A tryptophan on a helix marked one end of the site on the phage portal protein from Burkholderiaceae, and from there the surface ran past a pair of tyrosines and through a loop into the terminal strand. The binder was an antibody Fv. Every structure and outcome here came from computer prediction, and no binding was measured.

The target, possibly a single domain of the protein: MTAFAYIDIADVPTHLRETSAQRIDSLTGATLIAFEGCPLIGQSEPEKPQQIEFPFPRLQAIRWQLVEWLSYYGINFTVVF

The starting Fv: VH: QVQLVQSGAEVKKPGSSVKVSCKASGGYFNVGRISWVRQAPGQGLEWMGWILPLYRTTNYAQKFQGRVIITADESSNTAYMELNSLKSEDTAVYYCAKWVWEPDPEGGKITFTLSQIWGQGTMVTVSS VL: DIVLTQTPLSLPVSLGDQASISCRSSQSLSASNLNIYFHWYLQKPGQSPKLLIYKTSNRASGVPDRFSGSGSGTDFTLKISRVEAEDLGVYFCSQYNILDGETFGAGTKLELK

Here is the predicted structure of the unmutated complex.
Amino acid sequence: MTAFAYIDIADVPTHLRETSAQRIDSLTGATLIAFEGCPLIGQSEPEKPQQIEFPFPRLQAIRWQLVEWLSYYGINFTVVF
Amino acid sequence: QVQLVQSGAEVKKPGSSVKVSCKASGGYFNVGRISWVRQAPGQGLEWMGWILPLYRTTNYAQKFQGRVIITADESSNTAYMELNSLKSEDTAVYYCAKWVWEPDPEGGKITFTLSQIWGQGTMVTVSS
Amino acid sequence: DIVLTQTPLSLPVSLGDQASISCRSSQSLSASNLNIYFHWYLQKPGQSPKLLIYKTSNRASGVPDRFSGSGSGTDFTLKISRVEAEDLGVYFCSQYNILDGETFGAGTKLELK
Repeated sequence: MTAFAYIDIADVPTHLRETSAQRIDSLTGATLIAFEGCPLIGQSEPEKPQQIEFPFPRLQAIRWQLVEWLSYYGINFTVVF
Repeated sequence: QVQLVQSGAEVKKPGSSVKVSCKASGGYFNVGRISWVRQAPGQGLEWMGWILPLYRTTNYAQKFQGRVIITADESSNTAYMELNSLKSEDTAVYYCAKWVWEPDPEGGKITFTLSQIWGQGTMVTVSS
Repeated sequence: DIVLTQTPLSLPVSLGDQASISCRSSQSLSASNLNIYFHWYLQKPGQSPKLLIYKTSNRASGVPDRFSGSGSGTDFTLKISRVEAEDLGVYFCSQYNILDGETFGAGTKLELK
């Protein structure tokens, strides 16, 4: 299975949080979060609203674009394999 | 551990140009911006600009716009800063600095914490 | 442009003292529509600067916990709870703005009495 990257939403700059597009997935209850300039859609579960999960795919190009976005805004992250 | 090694000291005449190299060893070169900062003798730090190597986008300080060119070569893991039309006021130590991720592996997880490394500096002396 | 003003410019200490360095920004760094980050650096004699504190209060890797950063708006502070010999050098504050780049304070020299 693919790995996932996790961030704390408190580490995301306020501007990005305020301009994000959010939608609740009616089947799972998860919140889907699209941050400006971020290459991947994050999601959070209702019981853990502060934790944002991203796919962390093996395809290097997509993975490195996510990591660059995190670096640009100084957002620490944890990868779970 | 990522290290940045810069090219050697240079002595230049006014009106000429200098190109300083900054070679990264270790890590993934394309992720994390590379900044150029200079320090005149006995003075503070002055930011010149940065490059995002992944996208090759640059941002230059207004003072240096038109005189500075920052580039990156992924095949050699090297960034360059070229400063044109040199004046005696450009005498300084020139540094490159790079934001990098430090991995901390822990039981099936890896936590990545942002860090920054600096090159050793390159003295550029401009004298007639 | 943002100007950072450090005080004091020179801070004589004895080993074991507490030390406090202030940095004041000409504009608030807390506006919600700005991506502005505040950092502290240490430059020892003959060495490159090293990142000490990033994003106001986060210690860089390998930085001892006797260093702490705080602040918001226009006022930022670096504290050292017990100064050691390896802490001597020049401390710079900086701000980074995605649109305007980076600005540094003039530096504070931490030196023995």

Binder residues are marked HC (heavy chain) or LC (light chain) and numbered sequentially along each chain; unmarked residues are the target's. At the outset, CDR-H1 and CDR-H2 covered the helix from W64 to Y72, CDR-H3 paired with the strand at F77 and V79, and the light chain gathered around Y73 and G74. Each mutant was built on, and compared with, the best design so far, the incumbent.

Versus the starting design, the mutant with HC T113->N and HC L114->T was predicted to be by far the weaker binder. HC T113 had rested against N76, while HC L114 lay on S71 and G74 and hydrogen-bonded to N76 through its backbone. The mutant could not be placed reliably, so lost nonpolar packing was only a possible cause.

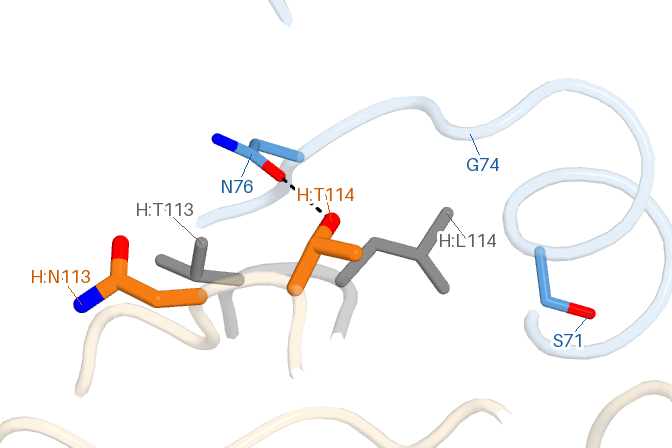
HC T113->N and HC L114->T, old side chains gray and new ones orange, with target S71, G74 and N76 in blue. In every panel, a dashed line is a polar contact in that particular model; some don't hold up in repeat predictions, and the text doesn't count them.

Adding HC G108->R and LC I98->M was expected to tighten binding, and both were kept. The glycine had only grazed the strand's end, whereas the arginine hydrogen-bonded to F81, main chain to main chain, plausibly extending the strand pairing. LC M98 covered Y72 and Y73 as isoleucine had, and LC Y54 lost its bond to N76. Neither replacement was tested alone.

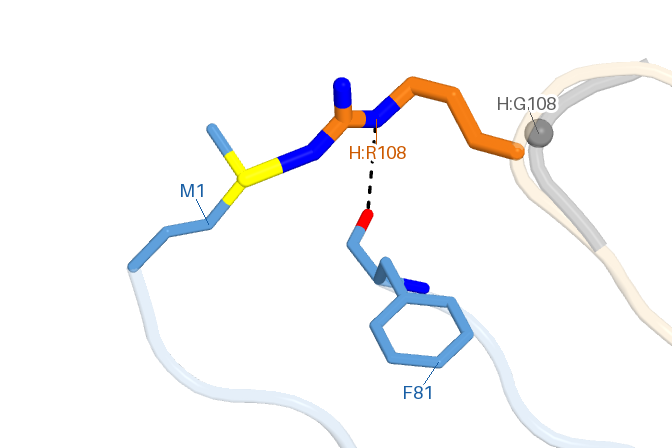
HC G108->R beside target M1 and F81.

With LC N35->L and LC K55->R made, modelled recognition of the target deteriorated. The leucine kept Y73 and reached H15, and the arginine bonded to the backbone of D11 as well as G74. These added contacts did not explain the decline.

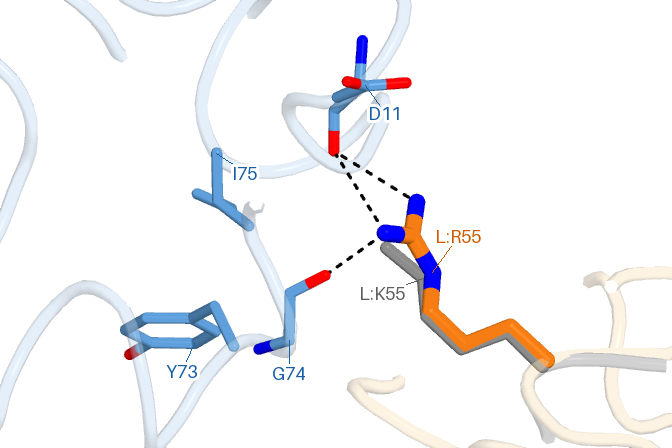
LC K55->R with target D11, Y73, G74 and I75.

Carrying HC Y55->H and LC S32->G, the binder had a far worse predicted grip. The smaller histidine ring scarcely reached E68, where the tyrosine had packed, although the glycine gained a backbone bond to H15. HC V31, HC L54 and HC T113 came away from V67, Q65 and N76 respectively, suggesting a wider loosening.

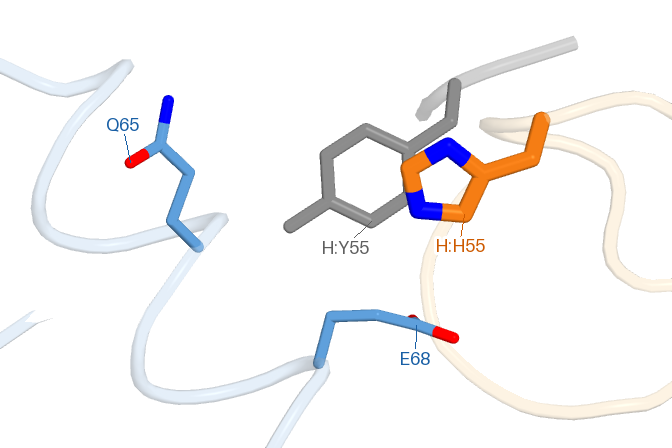
HC Y55->H near target Q65 and E68.

Against the incumbent, the HC R33->G and LC S32->A mutant was computed to be much the weaker binder. The original residues had only brushed Y72 and H15 respectively, and no dependable pose emerged to explain the loss. A glycine next to HC G32 may have left CDR-H1 too flexible.

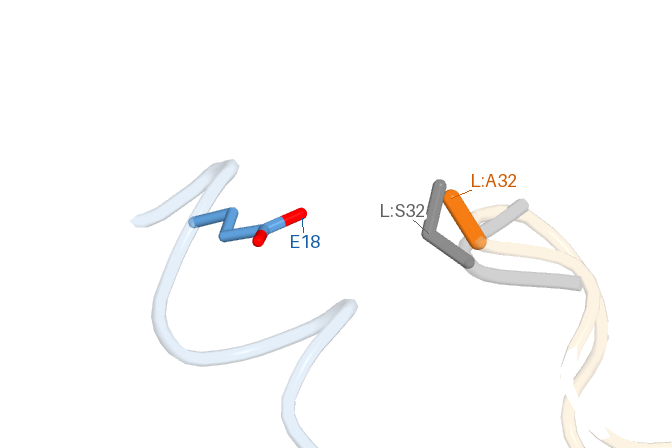
LC S32->A near target E18, with the mutant laid onto the earlier design's pose.

Introducing HC Y55->T and HC R108->F was predicted to weaken binding greatly. The short threonine found no lasting contact. The phenylalanine preserved the main-chain pairing with F81 but lacked the arginine's further bond to that residue's backbone. Since F81 ended the modelled chain, a positive charge may have suited it, though either replacement could have been responsible.

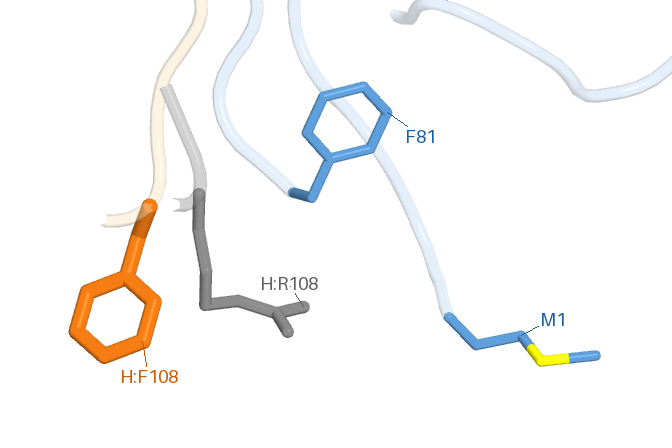
HC R108->F beside target M1 and F81.

When HC L54->M and LC A31->D were made, predicted recognition improved, and this mutant became the incumbent. The methionine lay across W64, Q65 and E68 just as leucine had. The aspartate, unlike the idle alanine, settled against P13 and T14 and hydrogen-bonded to T14, backbone included. Carboxylates readily accept bonds from hydroxyls and amides, making this the likelier, though unproven, source of the gain. HC Y55 meanwhile stopped packing against E68.

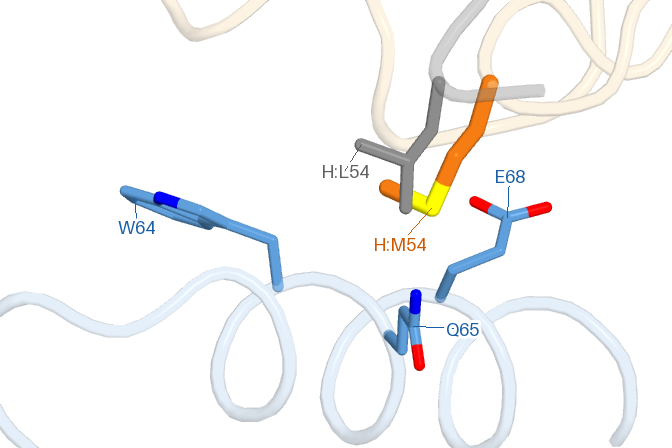
HC L54->M with target W64, Q65 and E68.

With HC W101->Y and LC L99->P, the binder gripped the modelled target better, and both replacements were carried forward. The tryptophan had sat between helix and strand, among V67, L70, S71, I75, N76 and F77. Tyrosine kept all of these but N76 and added hydrogen bonds to the backbone of L70, S71 and I75, its hydroxyl apparently satisfying polar groups in a largely greasy recess. HC L114 shifted from S71 to G74. The proline, like its predecessor, had no stable contact, although an effect on loop shape remained possible.

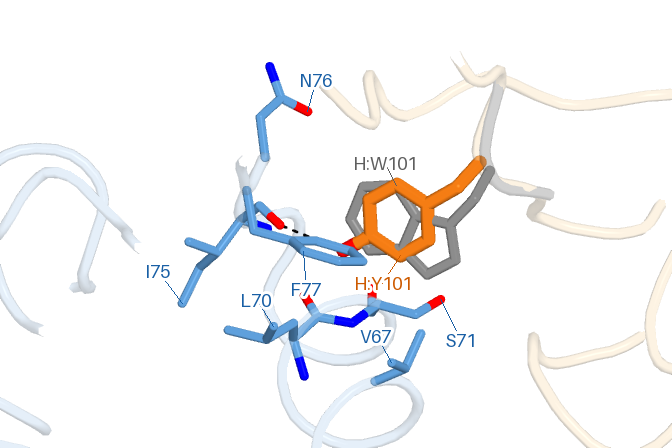
HC W101->Y among target V67, L70, S71, I75, N76 and F77.

Versus the incumbent, the HC T111->Q and LC Y54->R mutant was predicted to be about as good a binder, and it was not adopted. Glutamine gave up the threonine's hydrogen bond to T78. The framework arginine kept the bond to N76, which the tyrosine had by then regained, and added another to the G74 backbone. Loss and gain may have cancelled.

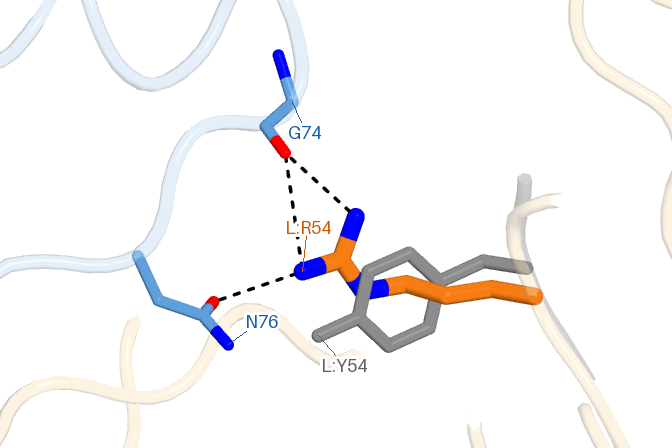
LC Y54->R near target G74 and N76.

Adding HC F112->M and HC L114->N was expected to make binding far weaker. HC F112 had paired with the backbone of F77 while packing against F77 and V79, and HC L114 had met G74 and N76. The mutant's position on the target was uncertain, but trading a flat ring for a flexible chain, and leucine for a polar amide, plausibly undermined the strand pairing.

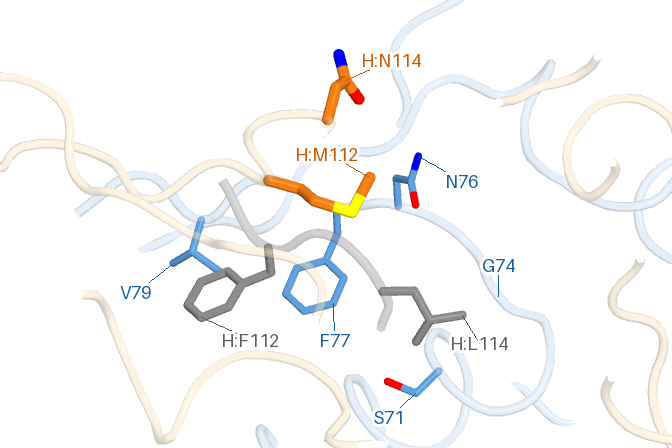
HC F112->M and HC L114->N with target S71, G74, N76, F77 and V79.

After HC E102->D and HC L114->Y, computed recognition continued essentially unaltered, so the incumbent stood. Neither acid engaged the target steadily. The tyrosine retained the leucine's contacts and also packed against S71 and bonded to its backbone, while HC T113 left N76 and LC Y37 closed on Y73. This position apparently had room for a larger side chain.

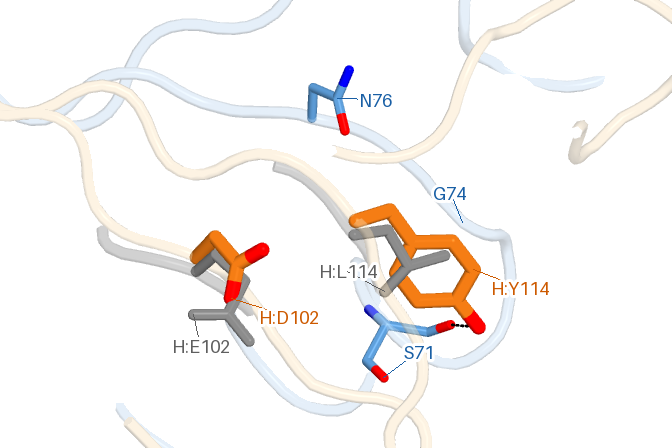
HC L114->Y and HC E102->D with target S71, G74 and N76.

With HC V31->T and HC Y55->P, the predicted grip was worse. Threonine, shaped like valine, still touched W64 and V67, while proline lost the tyrosine's faint contact with Q65 and E68. HC Y28 parted from W64, and HC M54 from Q65 and E68, perhaps because proline distorted CDR-H2 or a hydroxyl suited the nonpolar patch poorly.

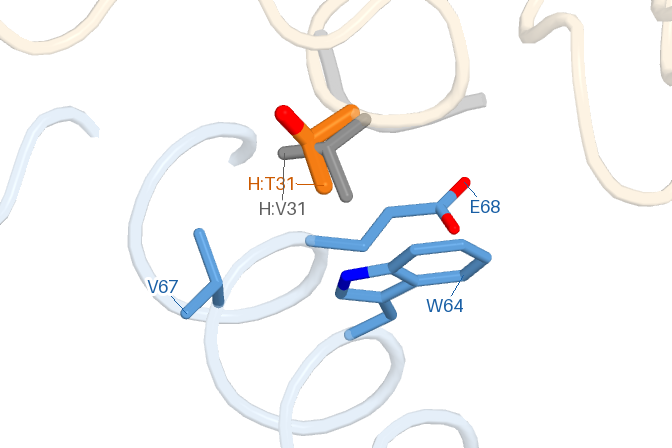
HC V31->T beside target W64, V67 and E68.

Compared with the incumbent, the HC L52->A and LC N35->V mutant was modelled as a roughly equal binder and was set aside. Alanine relinquished Y72, but HC R33 moved against that ring and may have compensated. Valine rested on P13 and Y73, where asparagine had only skimmed Y73.

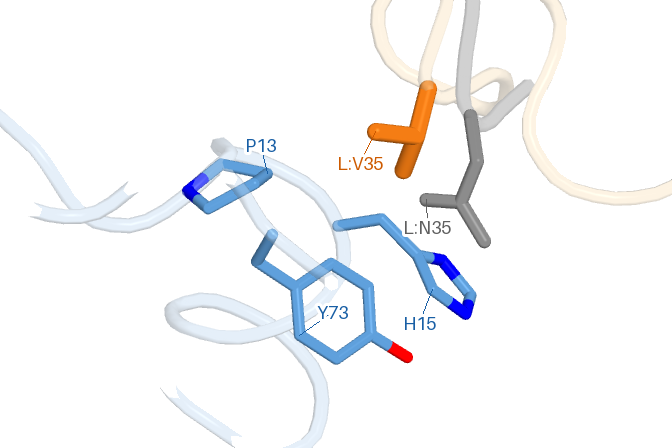
LC N35->V with target P13, H15 and Y73.

Adding LC L34->M and LC Y54->V made little difference to predicted binding, and neither was retained. The methionine stayed peripheral, grazing P13 instead of H15. Valine could not keep the hydrogen bond to N76, so that bond was either dispensable or offset by new packing of HC L114 on S71 and LC Y37 on Y73.

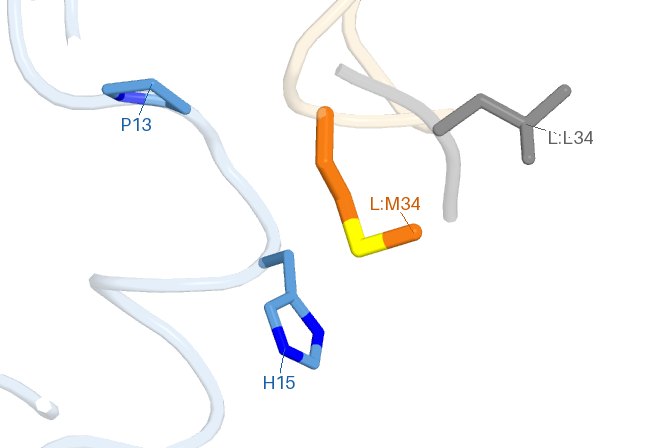
LC L34->M near target P13 and H15, with the old binder laid onto the new pose.

Once LC S32->P and LC Y37->F were made, recognition was expected to stay much the same, leaving the incumbent in place. Proline kept the serine's contact with T14 and added a main-chain bond to H15. Phenylalanine sat against Y73, which the tyrosine had hardly met. These extra contacts brought no evident advantage.

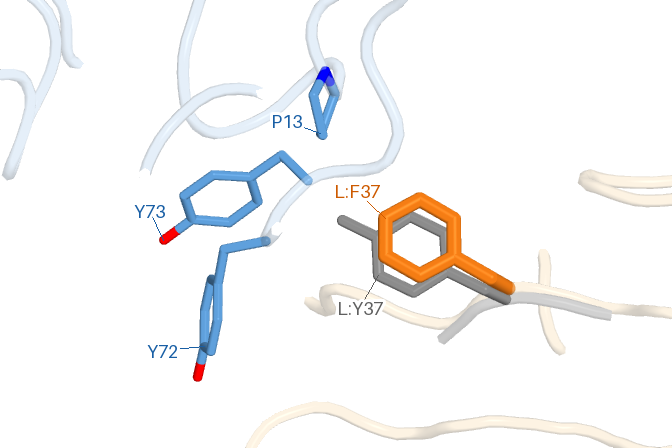
LC Y37->F with target P13, Y72 and Y73.

Bearing HC G32->H and LC S32->A, the binder was predicted to grip worse. The glycine's backbone bond to E68 disappeared, and histidine only brushed V67 and S71, suggesting that a bulky side chain prevented close approach to the helix. Alanine also lost the serine's packing on T14, so the blame could not be assigned.

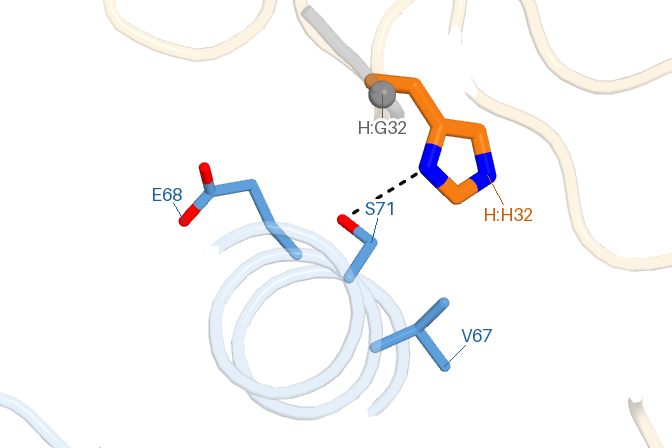
HC G32->H near target V67, E68 and S71.

The best design overall therefore carried HC L54->M, HC W101->Y, HC G108->R, LC A31->D, LC I98->M and LC L99->P. It was predicted to bind far better than the start, with a confidently modelled interface.

Its sequence: VH: QVQLVQSGAEVKKPGSSVKVSCKASGGYFNVGRISWVRQAPGQGLEWMGWILPMYRTTNYAQKFQGRVIITADESSNTAYMELNSLKSEDTAVYYCAKWVYEPDPEGRKITFTLSQIWGQGTMVTVSS VL: DIVLTQTPLSLPVSLGDQASISCRSSQSLSDSNLNIYFHWYLQKPGQSPKLLIYKTSNRASGVPDRFSGSGSGTDFTLKISRVEAEDLGVYFCSQYNMPDGETFGAGTKLELK

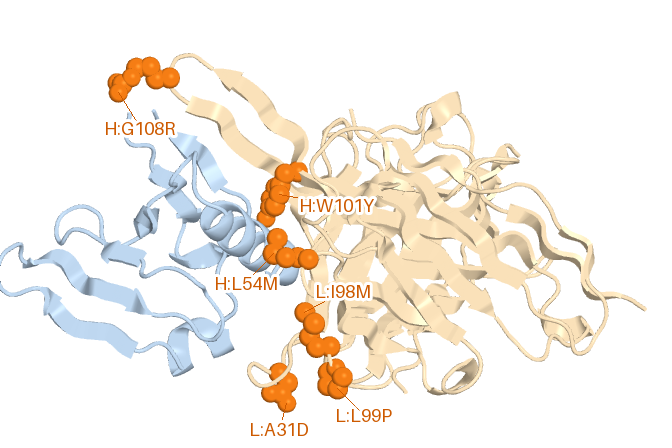
The whole final complex, target pale blue and binder pale orange, with side chains that differ from the start as orange spheres.

The predictions favored a CDR-H3 that ran alongside the target from N76 to F81, held by main-chain hydrogen bonds. They preferred arginine at HC 108, an aromatic ring at HC 112 and a sizeable, mostly nonpolar residue, leucine or tyrosine, at HC 114. At HC 101 they favored a ring tipped with a hydroxyl, able both to fill the recess between helix and strand and to bond to its backbone.

Along the helix, the favored design offered W64 hydrophobic surfaces from HC 28, HC 31 and HC 54, with glycine at HC 32 beside E68. On the light chain, it had an aspartate at LC 31 within reach of T14, while LC 34, LC 37 and LC 54 tolerated change.

The predictions went against mutants with small polar residues at HC 114, bulk at HC 32, glycine at HC 33, or glycine or alanine at LC 32. They also went against every mutant that replaced HC Y55, which that residue's modest contacts did not explain. Because replacements always came in pairs, each preference for a single position remained an inference.